The target is a Rieske domain-containing protein: MALQFACKVSDLDAGEATCVTLPDGDGKAIKVAVVRDSDGIFHAIGDTCSHGDVPLSEGDVEDGTIECWGHGAQFDLETGQPTLPATEPVPVYELTLDGDDVLVDVDASK

The starting binder is a 119-residue nanobody: EVQLLESGGGEVQPGGSLRLSCAASGFTSDYYFSSWYRQAPGKQREWVSHIYEDNYRYYAESVKGRFTISRDNAKNTLYLQMSSLRAEDTAVYYCARLVDYDDPDKFVWGQGTLVTVKP

Structure prediction before any mutation:
Amino acid sequence: MALQFACKVSDLDAGEATCVTLPDGDGKAIKVAVVRDSDGIFHAIGDTCSHGDVPLSEGDVEDGTIECWGHGAQFDLETGQPTLPATEPVPVYELTLDGDDVLVDVDASK
Amino acid sequence: EVQLLESGGGEVQPGGSLRLSCAASGFTSDYYFSSWYRQAPGKQREWVSHIYEDNYRYYAESVKGRFTISRDNAKNTLYLQMSSLRAEDTAVYYCARLVDYDDPDKFVWGQGTLVTVKP
Repeated sequence: MALQFACKVSDLDAGEATCVTLPDGDGKAIKVAVVRDSDGIFHAIGDTCSHGDVPLSEGDVEDGTIECWGHGAQFDLETGQPTLPATEPVPVYELTLDGDDVLVDVDASK
Repeated sequence: EVQLLESGGGEVQPGGSLRLSCAASGFTSDYYFSSWYRQAPGKQREWVSHIYEDNYRYYAESVKGRFTISRDNAKNTLYLQMSSLRAEDTAVYYCARLVDYDDPDKFVWGQGTLVTVKP
């Protein structure tokens, strides 16, 4: 799947996140956490915490990370790399801004 | 079981218009949004348009101003009005719907309808 609409830039203030569900190239539903960090930069990561199957979009955005509310694992928004207790990274998806549109490619993970 | 069936495809000259329909049947749950995607031969499937439950509509840049997504809830039908068609619009067009059926992440897809814009 090429880039597809996820949400509007205006839907999120700095430090906010939302979950959007988008199809991948096989038509499978992918849950994406779209995160606007404290500097206003947008990121797209897998919404499922690798430790506890908890939606990361409901977590706290801080200092280039998002913290899972389940057991407090933090995930780097640029790399998807966790802190303990999580041990497996989450996917980081390609994201592009086009005016007020946030576009995500769920088949192009970084 | 929810099923989507596209219709309205065909051959058209450049600058022409077509209206695609996507009839939904058998659904037992609400849905979050309905969409059109398209796939040209040898290319990845690409997003065309979304319409959300609150009637906000979004379009890929390549179709803005030429295509209009709409729906008729009484007929449970999604539409794509295409105008000013170009050769690069030639593709199989698919409708899709994200449904909250006992599995909230399920996408339902139609079989596709072919649009050919003759050179």

The site is built mostly from the target's strands. It includes the nonpolar F5, L22, P23 and A29, the polar Q4 and T21, and charged residues such as K8, K31, D98 and D101. Numbering runs sequentially along each chain rather than following an antibody scheme.

At the start, the binder's CDR2 residues H50, Y52 and Y58 gather around target F5, along with framework W47. In CDR3, L98 rests against target T21, F107 covers target T21, L22, P23 and A29, and D105 pairs with target K31. Framework Y37 and W109 both meet target P23. All structures and binding outcomes here are computed predictions, not measurements.

## Design 1: F33Y

With F33Y, predicted binding holds steady. In CDR1, F33 only grazes target T21, while tyrosine's added hydroxyl can hydrogen bond to that residue's backbone. The bond forms, but may only repay the cost of taking both partners away from water. The starting design remains the running best.

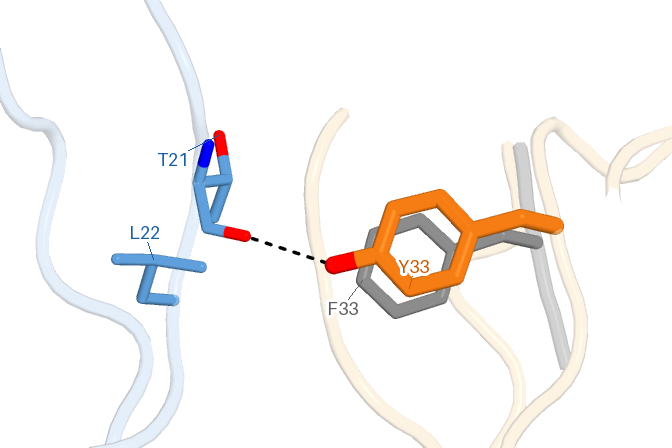
F33Y beside target T21 and L22, with the old side chain in gray, the new one in orange and target residues in blue. In every panel, a dashed line is a polar contact in that particular model; only those that persist from model to model count as bonds in the text.

## Design 2: D105Y

D105Y makes predicted binding no different. The CDR3 aspartate's salt bridge to target K31 gives way to glancing tyrosine contacts with target T21, A29 and K31, and binder R45 gains a backbone hydrogen bond to target A2. Either the bridge is worth little or the new contacts offset its loss. D105 stays.

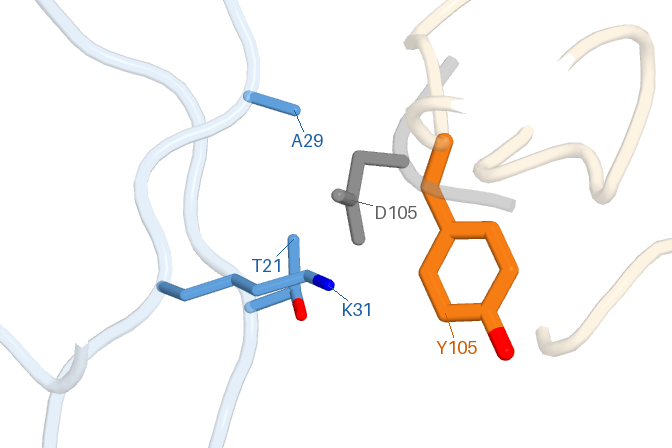
D105Y near target T21, A29 and K31.

## Design 3: H50W and Y58G

The H50W, Y58G variant is predicted to bind the target worse. Both original side chains lie against target F5, and the variant cannot be placed reliably. Tryptophan may crowd the site or glycine may leave a gap, but the effects cannot be separated. Neither change is kept.

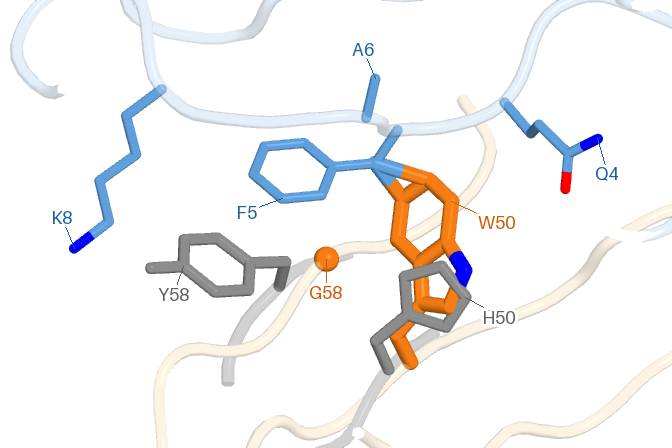
H50W and Y58G with target Q4, F5, A6 and K8.

## Design 4: L98H and D105V

With L98H and D105V, modelled binding weakens. A polar ring replaces the leucine against target T21, and valine removes the charge paired with target K31. No dependable pose emerges. Since design 2 tolerates losing that salt bridge, L98H is the likelier cause, though it is not isolated. Both changes are dropped.

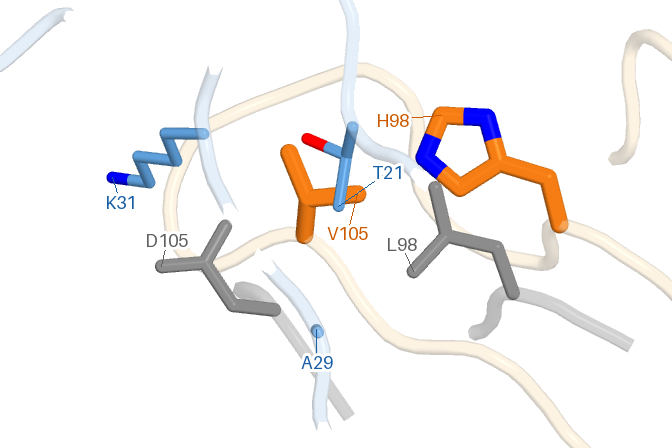
L98H and D105V with target T21, A29 and K31.

## Design 5: Y58W and Y59F

Y58W and Y59F together make predicted binding weaker. Binder Y58 touches target F5, whereas Y59 has no consistent partner on the target. The larger ring at 58 might fit poorly, but the variant's placement is too uncertain to show this. The start is still the running best.

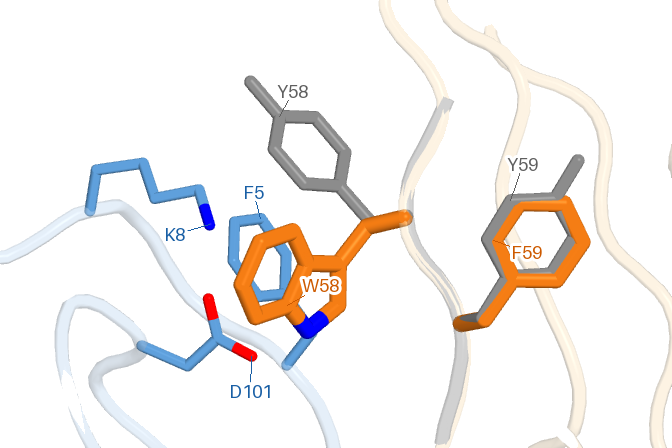
Y58W and Y59F overlaid on the earlier design's pose, near target F5, K8 and D101.

## Design 6: Y58T

The Y58T variant is expected to bind the target better. Threonine preserves the contact with target F5 and adds a hydrogen bond to target D101. Its CDR2 neighbours also engage: Y52 reaches target K8, D54 forms a salt bridge with that lysine, and Y56 settles against target F5.

A plausible reading is that a short side chain with a hydroxyl lets the whole loop sit closer. Notice that a single change can alter contacts well beyond its own. This becomes the running best.

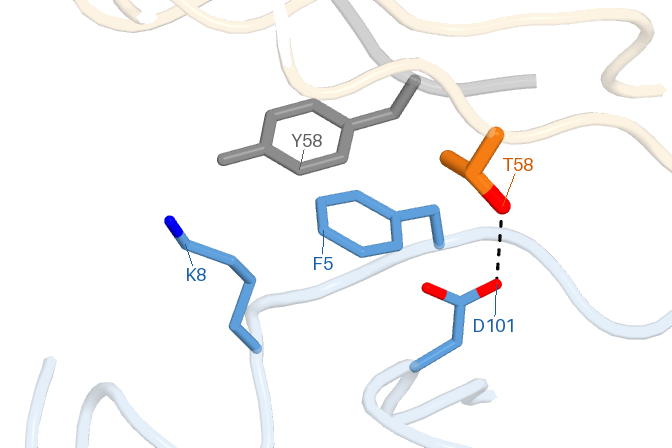
Y58T beside target F5, K8 and D101.

## Design 7: T58R and L98S

With T58R and L98S, predicted binding weakens sharply. The pair replaces the threonine that meets target F5 and D101 and shrinks the side chain against target T21. Arginine might seem a natural partner for an aspartate, but it also needs room. With no trustworthy pose, either change could be responsible, and both are discarded.

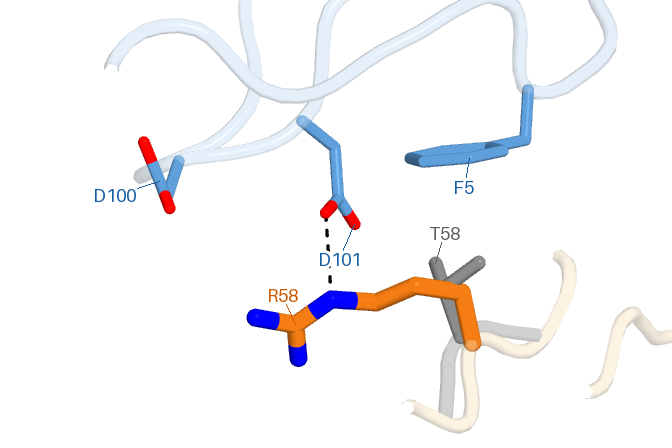
T58R near target F5, D100 and D101.

## Design 8: Y101V and D102G

Y101V and D102G make modelled binding no different. These binder CDR3 positions hold no lasting contact with the target before or after, which probably explains why such substantial changes matter so little. Design 6 remains the running best.

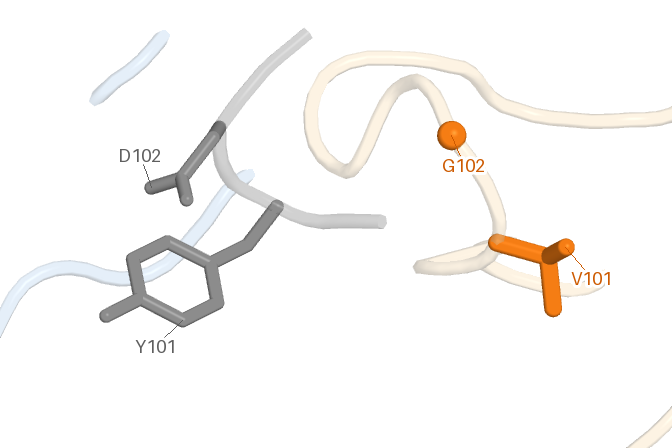
Y101V and D102G, with the old binder overlaid on the new pose and no target residue close enough to draw.

## Design 9: T58F

The T58F variant is predicted to bind the target far worse. Phenylalanine touches target F5 and D101 but cannot supply threonine's hydrogen bond. Binder Y52 and D54 also lose target K8, and binder Y56 loses target F5.

These are the very contacts gained in design 6, supporting the idea that a bulky ring at 58 keeps CDR2 from settling. T58 stays.

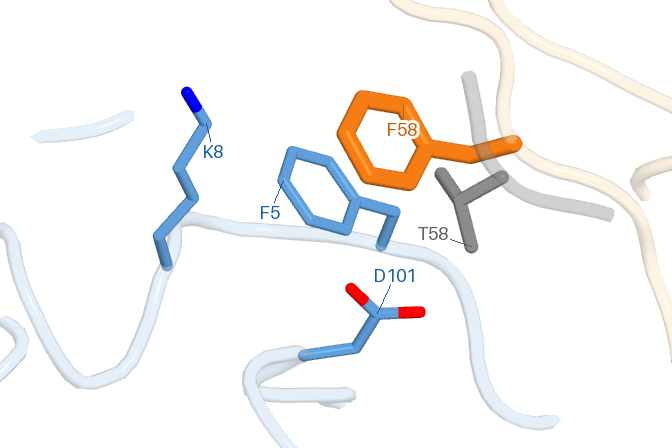
T58F beside target F5, K8 and D101.

## Design 10: D105E

With D105E, computed binding holds steady. In the running best, binder D105 no longer keeps its starting contact with target K31, and the longer glutamate finds no stable partner either. A residue's role can shift as the design around it changes. The aspartate is retained.

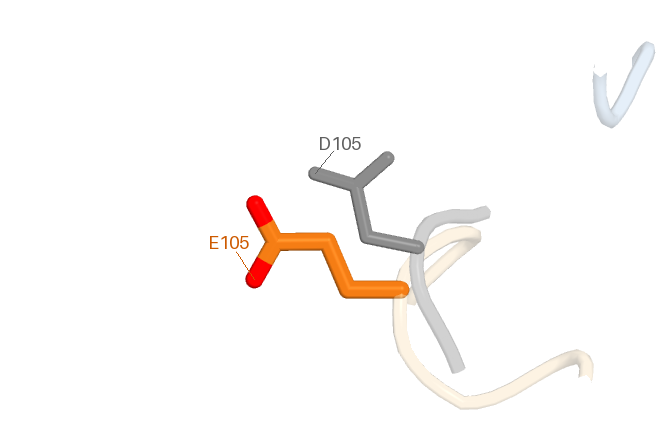
D105E, with no target residue near enough to show.

## Design 11: H50R and Y52L

H50R and Y52L together make predicted binding much stronger. Both CDR2 positions still contact target F5, and position 52 gives up its contact with target K8. The contacts alone do not explain so large a gain. The new side chains may fit more comfortably around F5, but this design cannot apportion the credit. It becomes the running best, with T58 carried along.

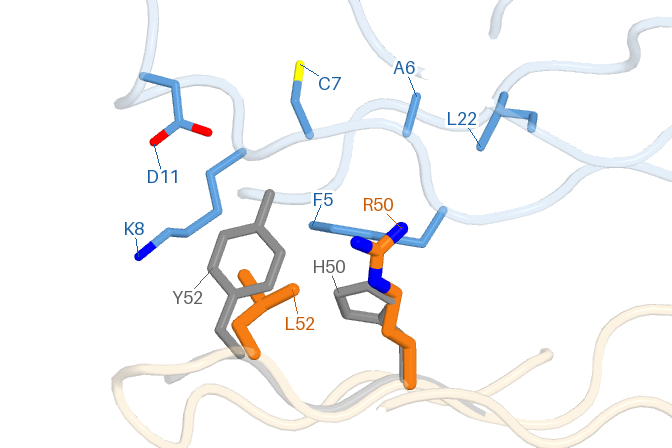
H50R and Y52L with target F5, A6, C7, K8, D11 and L22.

## Design 12: F33K and V99R

The F33K, V99R variant is expected to bind the target about equally. Neither binder position engages the target consistently in either form, so the added positive charges appear to go unused. Binder R45 gains a backbone hydrogen bond to target G25 without evident benefit. Neither change is carried forward.

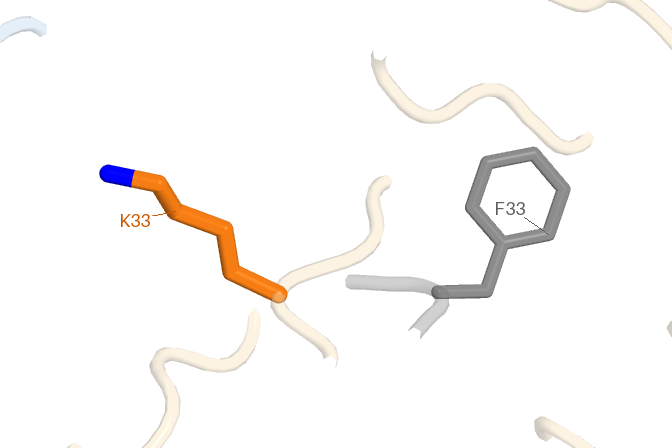
F33K, with the old binder placed on the new pose and no target residue in drawing range.

## Design 13: D100N

With D100N in the binder's CDR3, predicted binding is essentially unchanged. Asparagine removes a charge while keeping a similar shape, and neither residue maintains contact with the target. Design 11 remains the running best.

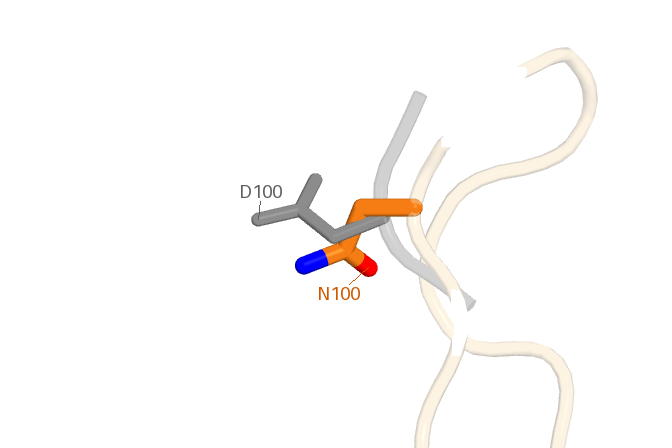
Binder D100N, with no target residue close enough to appear.

## Design 14: T28I

T28I makes computed binding no different. This CDR1 position stays off the interface as either threonine or isoleucine, so the added hydrophobic surface presumably has nothing to bury against. The change is set aside.

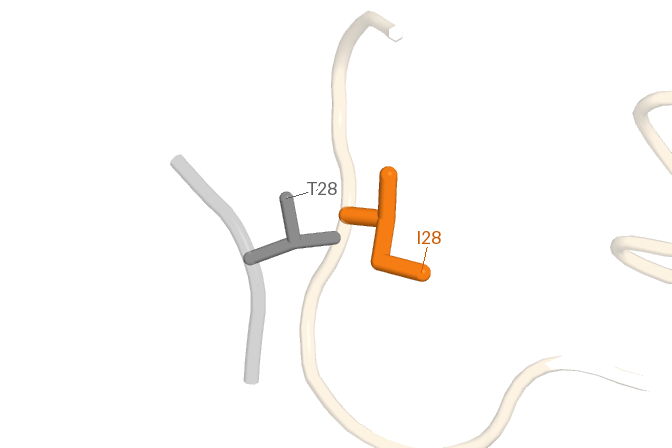
T28I, with the old binder superposed on the new pose and no target residue near enough to draw.

## Design 15: Y31F

The Y31F variant binds the target about equally in the prediction. Neither ring at this CDR1 position has a persistent target contact, so removing the hydroxyl seems to cost nothing at the interface. The binder keeps Y31.

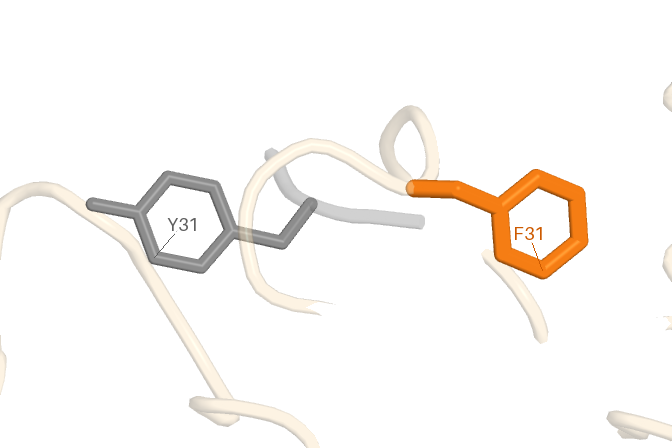
Y31F, with the old binder laid over the new pose and no target residue close enough to show.

## Design 16: F33K and Y101V

With F33K and Y101V, modelled binding holds steady. Binder position 33 remains unengaged, while V101 gains a backbone hydrogen bond to target T21 that Y101 lacks. As in design 1, an extra bond to T21 brings no clear advantage. The running best is unchanged.

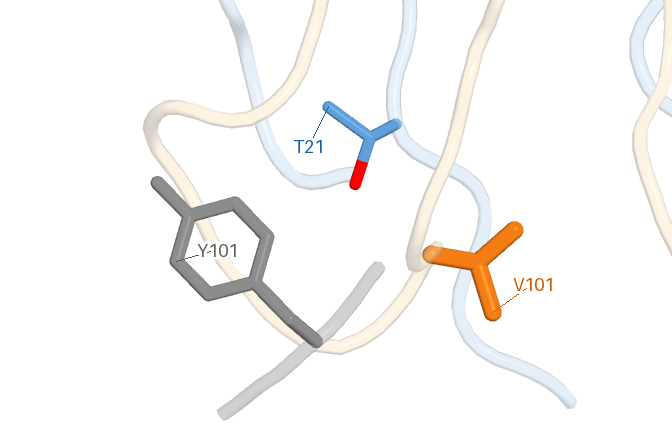
Y101V near target T21, with the old binder overlaid on the new pose.

## Design 17: R50H

R50H makes predicted binding no different. Histidine contacts target F5 as arginine does. Elsewhere, binder R45 gains a backbone hydrogen bond to target G25, and binder W47 reaches target L103.

This reversal is informative because the variant differs from design 6 only by Y52L, yet performs about as well as design 11. Leucine at 52 therefore probably accounts for most of that large gain. The running best keeps R50.

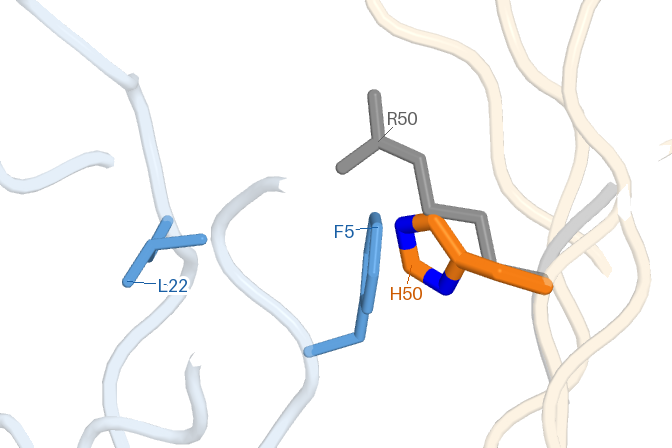
R50H beside target F5 and L22.

## Design 18: Y56W and K106I

The Y56W, K106I variant is predicted to bind the target about equally. Tryptophan preserves tyrosine's contacts with target F5 and K8, loses the hydrogen bond to target D101 and touches target D100. In CDR3, position 106 loses a faint contact with target A29, while D105 now meets target T21 and hydrogen bonds to it. Gains and losses may cancel, and neither change is adopted.

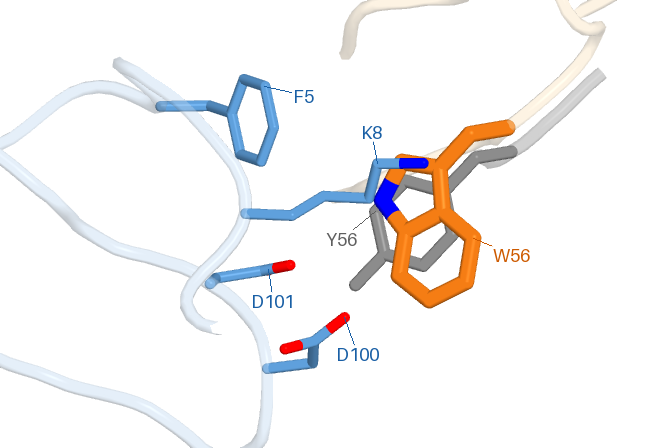
Y56W with target F5, K8, D100 and D101.

## Design 19: R50S and F107E

With R50S and F107E, predicted binding weakens greatly. Serine offers target F5 much less surface than arginine does, and glutamate puts a charge where phenylalanine covers the largely nonpolar patch of target T21, L22, P23 and A29. Burying that charge would be costly, but the variant has no reliable pose and neither change is tested alone. Both are rejected.

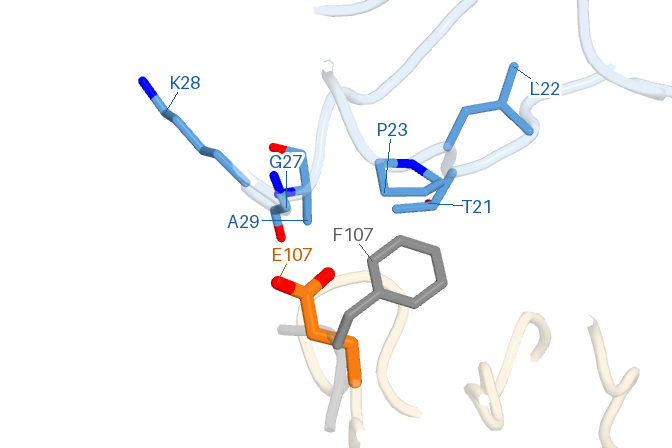
F107E overlaid on the earlier design's pose, near target T21, L22, P23, G27, K28 and A29.

## The final design

The overall best is design 11, which carries H50R, Y52L and Y58T: EVQLLESGGGEVQPGGSLRLSCAASGFTSDYYFSSWYRQAPGKQREWVSRILEDNYRTYAESVKGRFTISRDNAKNTLYLQMSSLRAEDTAVYYCARLVDYDDPDKFVWGQGTLVTVKP

It is predicted to bind far better than the start, and its interface is modelled with confidence.

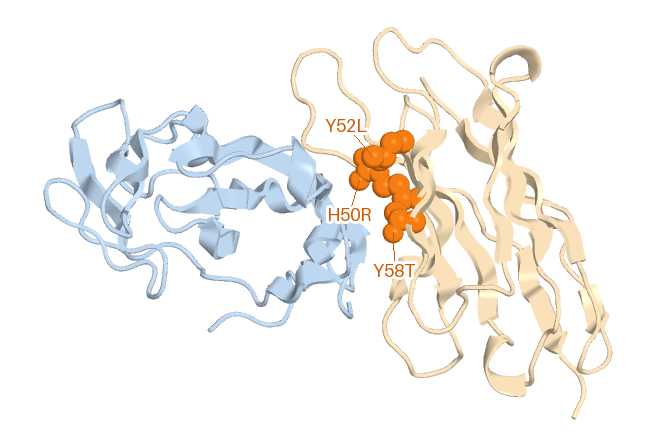
The whole final complex, with the target in pale blue, the binder in pale orange and side chains that differ from the start as orange spheres.

## What this target wants

The predictions favor a close fit around target F5, supplied by binder W47 and CDR2 positions 50, 52, 56 and 58. They prefer the small, hydrogen-bonding threonine at 58, within reach of target D101, and leucine over tyrosine at 52. Position 50 accepts histidine or arginine, and 56 appears to accept tyrosine or tryptophan. Around this cluster, binder D54 and K64 form salt bridges with target K8 and D98 respectively, although binder E61 still brings a like charge close to D98.

The target's T21 to P23 stretch is covered by binder Y37, L98, F107 and W109. The predictions favor leaving 98 and 107 hydrophobic, though that evidence comes from paired changes, and the framework contacts are untested. Changes at binder 28, 31, 33, 99 to 102, 105 and 106 bring no predicted gain, even when a hydrogen bond appears.

The clearest thing to avoid is an aromatic ring at 58. Glycine or arginine at 58, tryptophan or serine at 50, and polar or charged residues at 98 or 107 also deserve caution, since each belongs to a pair predicted to weaken binding.